The binder, a nanobody, covered a run of loops on zebrafish leucine-rich repeat-containing protein 39 (lrrc39). This surface was rich in aspartate and glutamate, with arginines and a few nonpolar side chains among them.

Target sequence: MTGVTVCCGTVNSIKALWETRIKKTKDDLKKEKEQKDRRAVGRLTGAWEDRIILAKLKEKIVTEEGRVILRIEKEEWKTLPPALVQLSQIQEWQLHRIGLQRIPRFISSFQSLIVLDLSRNSVTEIPKEIGKLTRLRELLLSYNRVSYVPEELGCCENLEKLELAMNRDLDELPTQLSNLKKLSHLDLSMNQFTTIPDCVVNLPSLEWLDMGSNILETLPDNIHRMEKLHTLWLPRNELEYLPDNISRMKSLDTLVLSKNKLRDIPPLMEGMSNLRFVNFRDNPLTYDVTLPDLNEDVEEEENDREMFGREFMNFYIQEARKRGSQNFTSVLNVMLEGVSETA

Starting nanobody: EVQVVESGGGLVQPGGSLRLSCAASGFTFSSGTYAMAWYRQAPGNQHERVAIITHMGNTNYRDSVKGRFTISRDNAKNTGYLQMNSLKSEDTAVYYCATNYYSMTAYRPELDYWGQGTQVTVSS

Computed backbone of the complex, before any changes:
């Protein structure tokens, strides 16, 4: 193809551009490798300083209930020194309020890690190397600055607890998170989620989910696939309705829906026999209902910890049925009157 | 202070299009964590969210407007947009732009900052 403005010069110019682009890419990759190699050599310079730092780190190691724990609290460690790799037998990191900005890529050397607790730091990224920690059972990163969760987290096949509360830019999760067959506890509260991600609905073992203080408008219609979920915290969202299938969540015991935009309650929720604690407070429900005298004896309704709100739910559903039937009857009478006159 | 102001409403025939704008002041879309949403309210109804775009650029839409409405933002102009195509009479409402805002001391996910609204009327 000759191409008009660029035909003769075009084919040669395009080829030259591709060759330049390929060369630049190769040069960039070479520079990156050389930089990594210099960092590896640099770890060996200052061996005396590494011994001092290592001695300080060894003072932070405690043994509790047969576990070797690195515990640092309220002491500034914006980064963790590479010398820490020499302590790779550590089973727990408990590093709170240390200003940590990064999970080091050498985290992969800590193959004995069961608990990684970095709550209340300044971590911005979870490195892909997290996927090498196949013994990891708990990853706690609440109150950080994580905006992206790598797909490699799905390789942590023994993960049981994941906390990512208050990571203010977090609004999506990788589909591979559904590979976490043992994940039973997930805290995604105080983030920017606009929906419950499909990967969360597809977690086969999830028992406890908190997505409070997000920006959820709806729940997925297939939410009933969460067969083991017994606790669902959804306060302070923008939920306008609940899908009918929520009534099929047979294991659900606790459902908190306070401070949403719910207009009504699905009538089939009346049959949810395992639901013990449900809270609909501060929702613009269509009907105003007042429970009979029993609520006047319960002092805690003013503080809205209405974990026992099943009585309100059932009463609301019954009243909505009665009022809806009255409206239907009125419409039917008007229709029958009109039909009999013309027919 | 944090403010948003809507514009671009009007009267349009069914099947027509409108583009709403949401001009922000007191903060910038390119700084801080925030989400921007469009709500609408027909007489006698409560507000309903039709679209939202997060700081990271992810979008979500109400089912009744999916494929017809597109939310976007232009960080250089500090302005959000709602492109409304294939308008139906059911889309008639006052449309509001809403946003959340972070202070240096607290995370507040609530969409508490609203404009005064712009009327959209779809009628033949």
């Amino acid at each position: 193809m000759t191409g008009v403005t660029v035909c003769c010069g075009t084919v040669n110019s395009i080829k030259a551009l591709w060759e330049t682009r390929i060369k630049k890419t190769k040069d960039d990759l070479k520079k990156e490798k050389e930089q990594k190699d210099r960092r590896a050599v640099g770890r060996l310079t200052g061996a005396w300083e590494d011994r001092i730092i290592l001695a300080k780190l060894k003072e932070k190691i405690v043994t509790e209930e047969g576990r070797v724990i690195l515990r640092i609290e309220k002491e500034e460690w914006k980064t963790l020194p590479p010398a820490l790799v020499q302590l790779s037998q550590i089973q727990e990191w408990q590093l709170h309020r240390i200003g940590l900005q990064r999970i080091p890529r050498f985290i992969s050397s800590f193959q004995s890690l069961i608990v990684l607790d970095l709550s209340r730091n300044s971590v911005t990224e979870i490195p892909k190397e997290i996927g090498k920690l196949t013994r990891l059972r708990e990853l706690l990163l609440s109150y950080n600055r994580v905006s992206y969760v790598p797909e490699e987290l799905g390789c942590c096949e023994n993960l049981e607890k994941l906390e990512l509360a208050m990571n203010r830019d977090l609004d999506e999760l990788p589909t591979q998170l559904s590979n976490l067959k043992k994940l039973s506890h997930l805290d995604l509260s105080m983030n920017q989620f606009t929906t419950i991600p499909d990967c969360v609905v597809n977690l086969p073992s999830l028992e406890w989910l908190d997505m409070g203080s997000n920006i959820l408008e709806t729940l997925p219609d297939n939410i009933h696939r969460m067969e083991k979920l017994h606790t669902l915290w959804l306060p302070r969202n923008e939920l306008e309705y609940l899908p009918d299938n929520i009534s099929r969540m047979k294991s659900l015991d606790t459902l908190v829906l306070s401070k949403n935009k719910l207009r009504d309650i699905p009538p089939l929720m009346e049959g949810m026999s395992n639901l013990r604690f449900v809270n609909f407070r501060d929702n613009p429900l269509t009907y105003d209902v007042t429970l009979p005298d029993l609520n006047e004896d319960v002092e805690e309704e003013e503080n809205d910890r209405e974990m026992f709100g099943r009585e309100f739910m059932n009463f609301y559903i019954q009243e909505a049925r009665k009022r809806g039937s009255q409206n239907f009857t009125s419409v039917l009478n008007v229709m029958l009157e009109g039909v009999s006159e013309t027919a | 202070e944090v403010q948003v102001v809507e514009s671009g409403g009007g009267l349009v025939q069914p099947g027509g299009s409108l583009r709403l704008s949401c001009a922000a002041s007191g903060f910038t879309f390119s700084s801080g964590t925030y989400a921007m949403a469009w709500y609408r309210q027909a007489p006698g109804n409560q507000h309903e969210r039709v679209a939202i775009i997060t700081h990271m650029g992810n979008t979500n839409y109400r089912d009744s407007v999916k494929g017809r409405f597109t939310i976007s933002r232009d960080n250089a102009k500090n302005t959000g947009y709602l492109q409304m195509n294939s308008l139906k009479s059911e889309d008639t409402a006052v449309y509001y732009c809403a946003t959340n805002y972070y202070s240096m001391t607290a995370y507040r996910p609530e969409l508490d900052y609203w404009g005064q609204g712009t009327q959209v009327t779809v009628s033949s």

All structures and binding effects described here were computed, and none was measured. Each mutant was made from, and compared with, the best design so far, called the reference.

The mutant containing T54S and N100S was predicted to bind far more loosely than the starting reference. Binder Thr54 had hydrogen-bonded to target Asp171, while Asn100 in CDR3 had only grazed target Gln192 and Ile215. The mutant could not be placed reliably, and neither edit could be blamed alone.

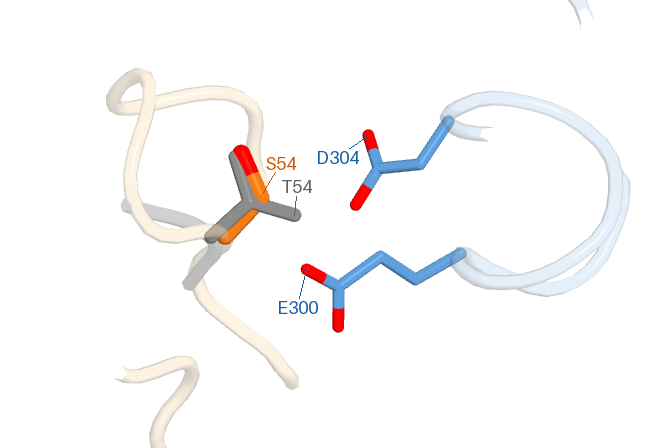
T54S with target Glu300 and Asp304, the old binder laid onto the new pose (old side chain gray, new orange, target blue). The close-ups each come from a single predicted structure, whose polar contacts are dashed; only those that persist from model to model count as bonds in the text.

With N100A alone, predicted binding appeared greatly diminished, again without a dependable pose. The faint contacts of binder Asn100 did not explain so large a loss; its amide may have helped to shape CDR3.

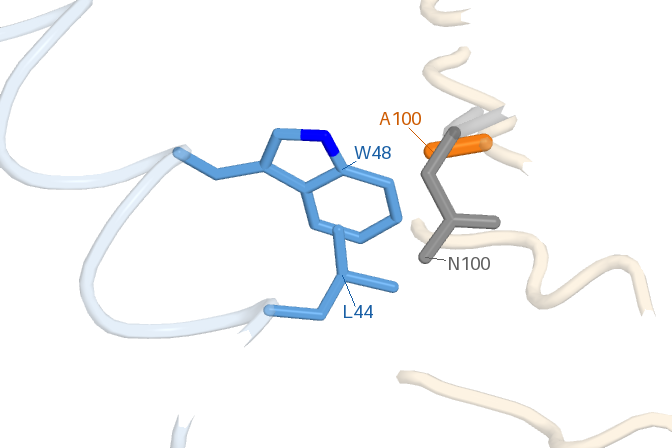
N100A with target Leu44 and Trp48, the old binder laid onto the new pose.

N100K with M104E seemed to leave predicted affinity higher, and this mutant became the reference. Binder Lys100 rested against target Ile215, and Glu104 brushed target Arg145 and Arg168, where methionine had made no lasting contact. Framework Arg49 gained a salt bridge to target Glu238, although binder Leu111 left Ile215. Both new charges plausibly suited their surroundings, but their effects were not separated.

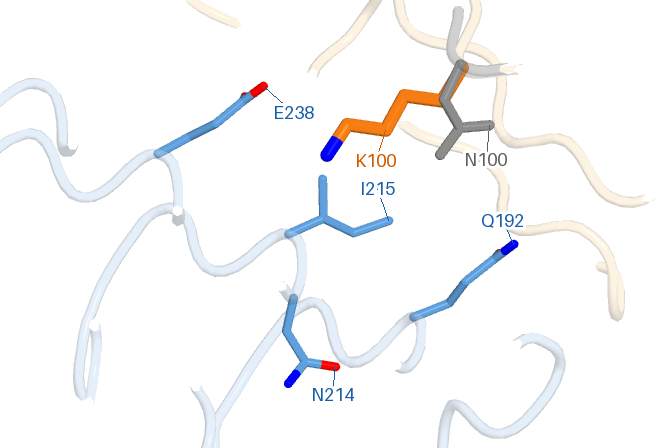
N100K with target Gln192, Asn214, Ile215 and Glu238.

When M56D and K100F were introduced, the computed verdict was severe impairment. Met56 in CDR2 had lain against target Ser147, Asp169 and Asp171, so an aspartate there probably met repulsion. Phenylalanine also removed the positive charge at binder position 100. No trustworthy pose emerged to distinguish these explanations.

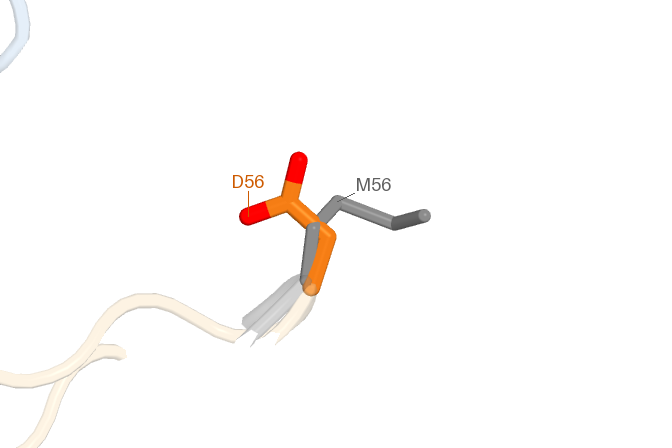
M56D, the old binder laid onto the new pose.

H55R with Y107V probably came out behind the reference in predicted binding. Binder His55 had touched target Asp169 and bonded through its backbone to target Gln192; arginine formed a salt bridge with Asp169 but sat near the like charge of target Arg168. In CDR3, valine lost the tyrosine's contacts with target Met166, Met190 and Ser213. Either cost might have outweighed the new attraction.

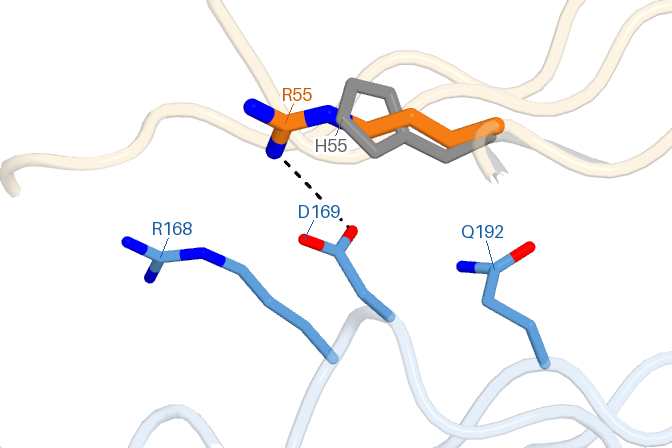
H55R with target Arg168, Asp169 and Gln192.

The M56K and Y107W mutant was expected to bind more tightly than the reference, and replaced it. Binder Lys56 stayed beside the same aspartates as methionine, adding salt bridges to target Asp171 and Glu172 and a hydrogen bond to the target's Ser147 backbone. Binder Lys100 also paired with target Glu238. Trp107 gave up the tyrosine's contacts and merely skimmed target Arg236, so charge pairing was the likelier, though unisolated, source of the gain.

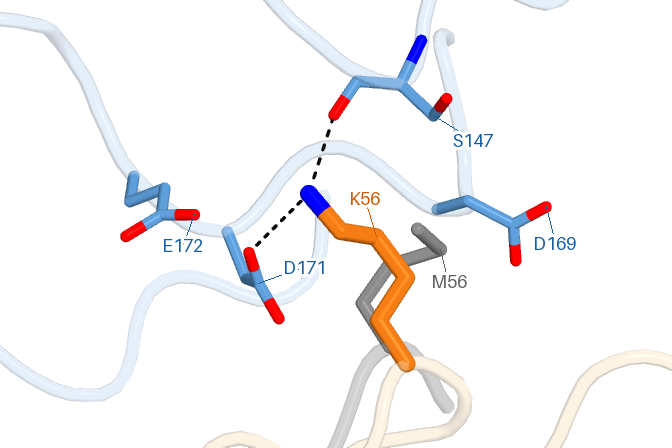
M56K with target Ser147, Asp169, Asp171 and Glu172.

The sequence containing N58K, T105M and A106S probably bound more loosely, as modelled. Binder Lys58 traded the asparagine's hydrogen bond to target Asp171 for a salt bridge to target Glu172, which binder Lys56 then lost, suggesting competition between the lysines. CDR3 positions 105 and 106 shifted from light contact with target Met166 and Met190 toward target Arg168, and binder Arg108 approached the like-charged target Arg236.

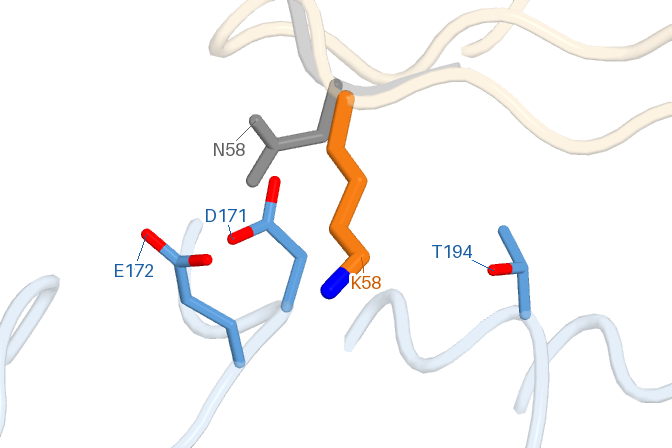
N58K with target Asp171, Glu172 and Thr194.

In the presence of T54H, A106F and W107E, computed binding appeared sharply diminished. Binder Thr54 had fitted against target Asp171 and Gln192, whereas Ala106 and Trp107 had hardly reached the target. Rings at 54 or 106 may have crowded the interface, but the pose was too uncertain to tell.

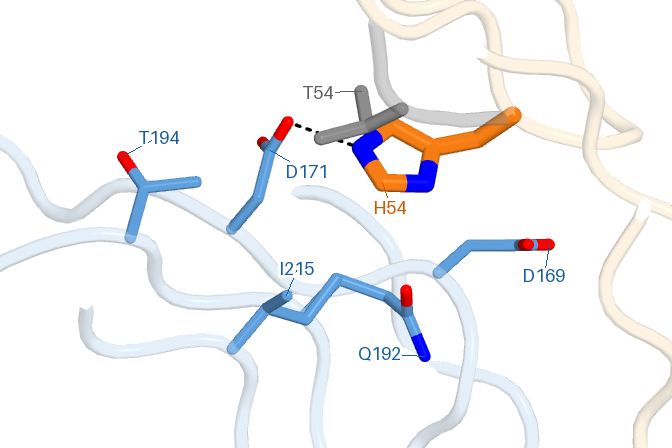
T54H with target Asp169, Asp171, Gln192, Thr194 and Ile215.

Y102M with W107E seemed to leave predicted affinity about where it was, and the reference stood. Binder Met102 kept the tyrosine's contact with target Arg168 and exchanged target Gln192 for Met190. Binder Glu107 found no stable partner, which suggested that the tryptophan's light contact with target Arg236 was dispensable.

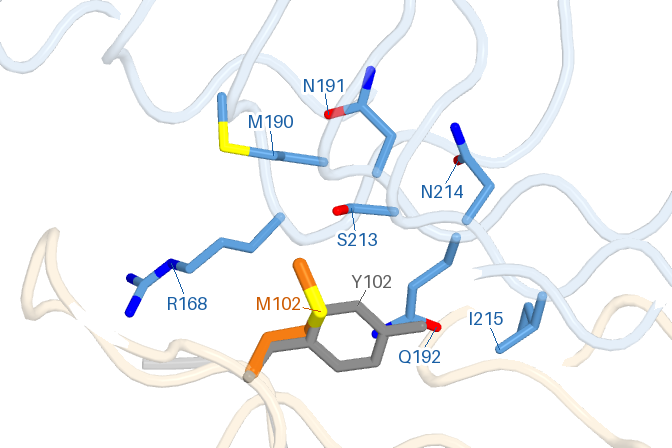
Y102M with target Arg168, Met190, Gln192 and their neighbours.

When T33S, H55S and A106G were introduced, the computed verdict was a large improvement, and all three were carried forward. Ser33 in CDR1 kept the threonine's contact with target Arg168 and added a hydrogen bond to target Asp169. Binder Ser55 retained its backbone bond to target Gln192 while its hydroxyl bonded to Gln192 and Asp169. Gly106, like alanine, only brushed target Met166 and Met190. Small hydroxyl side chains apparently fitted this polar patch well, although no edit was tested alone.

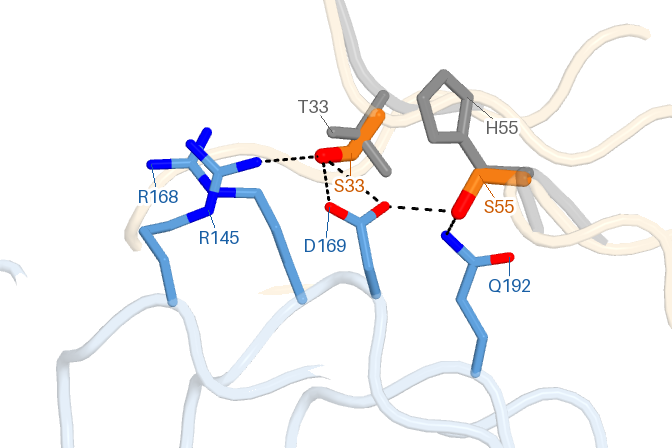
T33S and H55S with target Arg145, Arg168, Asp169 and Gln192.

I52E with S55H came out far behind the reference in predicted binding, with no credible pose. Ile52 in CDR2 had nestled against target Thr194 and Ile215, a largely nonpolar contact where burying a carboxylate would be costly. Restoring histidine also removed the hydroxyl of binder Ser55, but earlier references had docked with histidine, making I52E the stronger suspect for the lost pose.

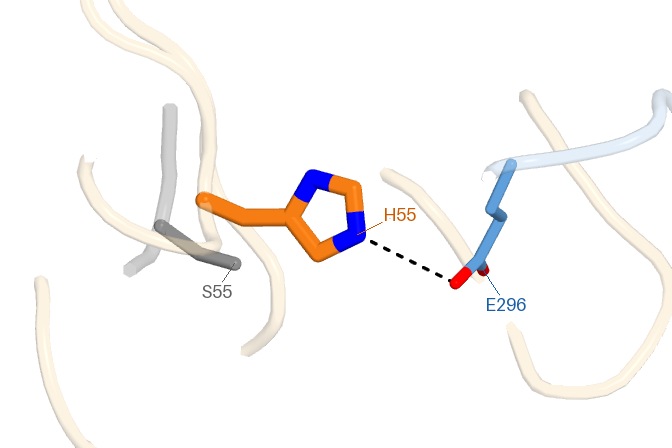
S55H with target Glu296, the old binder laid onto the new pose.

The Y102T mutant was expected to bind about as well as the reference, and was not kept. Binder Tyr102 had spanned target Arg168, Gln192 and Ile215, whereas threonine touched only Arg168. The aromatic ring thus appeared unnecessary, though new contacts elsewhere, including a salt bridge from binder Arg49 to target Glu217, may have compensated.

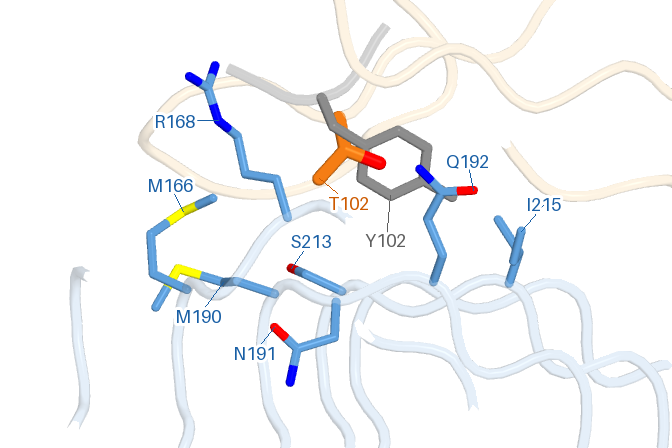
Y102T with target Arg168, Gln192, Ile215 and their neighbours.

The sequence containing Y102D was modelled as binding far more loosely. Aspartate held none of the tyrosine's contacts, and binder Ser33 lost its hydrogen bond to target Asp169. Since the similarly small threonine had been tolerated, charge was the likely problem: despite nearby target Arg168, a carboxylate may have been repelled by Asp169 or been too costly to strip of water.

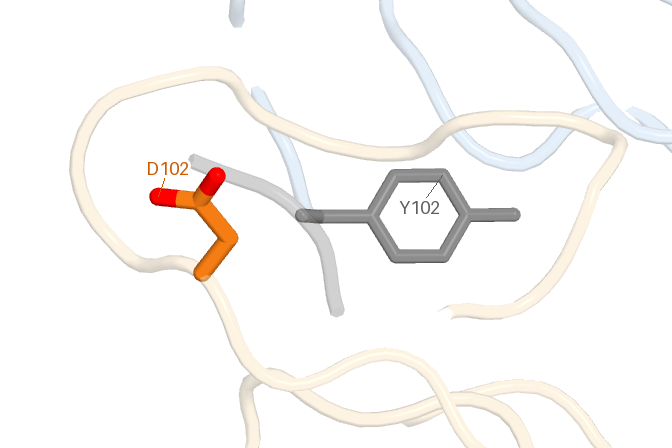
Y102D, the old binder laid onto the new pose.

In the presence of Y102N, predicted binding appeared enhanced, giving a new reference. Binder Asn102 gave up the ring's contacts with target Gln192 and Ile215, but stayed against target Arg168 and hydrogen-bonded to the target backbone at Arg168 and Met190. Binder Tyr101 also gained a bond to Arg168. A neutral amide can donate hydrogen bonds where aspartate cannot, and it presumably reached backbone groups that tyrosine, methionine and threonine had not engaged.

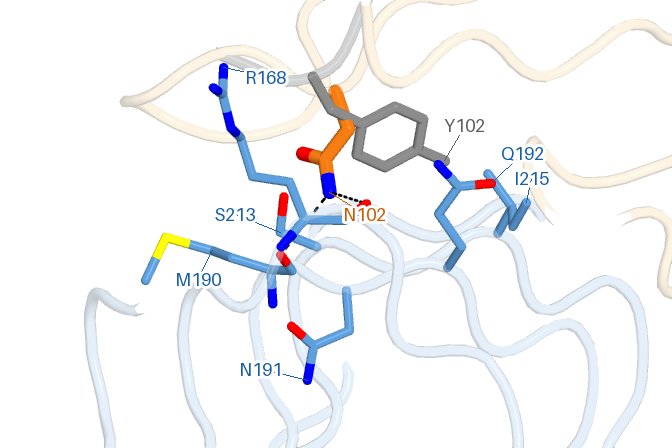
Y102N with target Arg168, Met190, Asn191, Gln192, Ser213 and Ile215.

S103V seemed to leave predicted affinity lower. Ser103 in CDR3 had lightly touched target Met166 and Arg168, and valine reached only Met166. Neighbouring Asn102 lost its bond to the target's Arg168 backbone, so the branched side chain may have distorted the loop. A salt bridge gained between binder Glu110 and target Arg236 evidently did not make up for it.

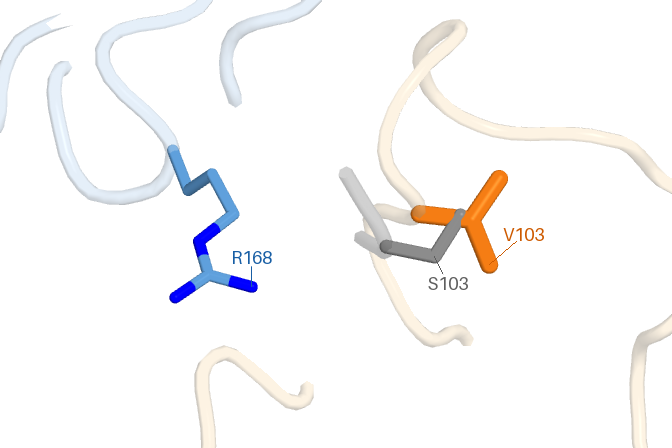
S103V with target Arg168.

When K56H was introduced, the computed verdict was essentially no change, and lysine stayed. Binder His56 still lay against target Ser147, Asp169 and Asp171. Its hydrogen bonds to Asp171 and the Asp169 backbone apparently substituted for the lysine's salt bridge and its bond to Ser147.

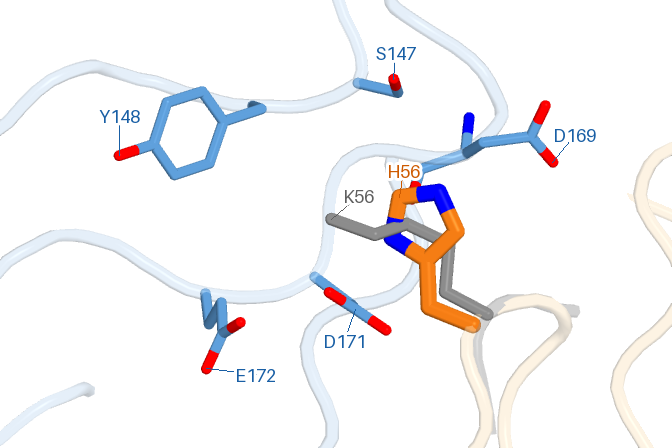
K56H with target Ser147, Tyr148, Asp169, Asp171 and Glu172.

The best design overall carried T33S, H55S, M56K, N100K, Y102N, M104E, A106G and Y107W. It had a confidently modelled interface and was predicted to bind far better than the start.

Final nanobody: EVQVVESGGGLVQPGGSLRLSCAASGFTFSSGSYAMAWYRQAPGNQHERVAIITSKGNTNYRDSVKGRFTISRDNAKNTGYLQMNSLKSEDTAVYYCATKYNSETGWRPELDYWGQGTQVTVSS

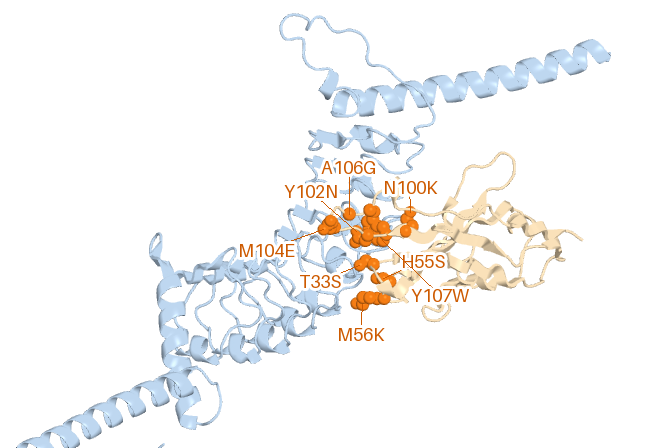
The final complex, with the target pale blue, the binder pale orange and side chains that differ from the start as orange spheres.

The predictions favored a binder that met target Asp169, Asp171 and Gln192 with small hydroxyl side chains: serine at 33 and 55 and threonine at 54. At binder position 56 they favored a hydrogen-bond donor, with lysine and histidine about equal. In CDR3 they preferred Lys100 opposite target Glu238, Asn102 against the target backbone at Arg168 and Met190, and serine at 103, while position 107 seemed more permissive. Binder Ile52 supplied nonpolar contact with target Thr194 and Ile215, and framework Arg49 and Arg62 engaged target Glu217, Glu238 and Glu240.

The clearest things to avoid in the binder, by prediction, were alanine at 100, aspartate at 102 and valine at 103. Combined edits also argued, less directly, against acids at 52 or 56, rings at 54, 100 or 106, arginine at 55, and a second lysine at 58.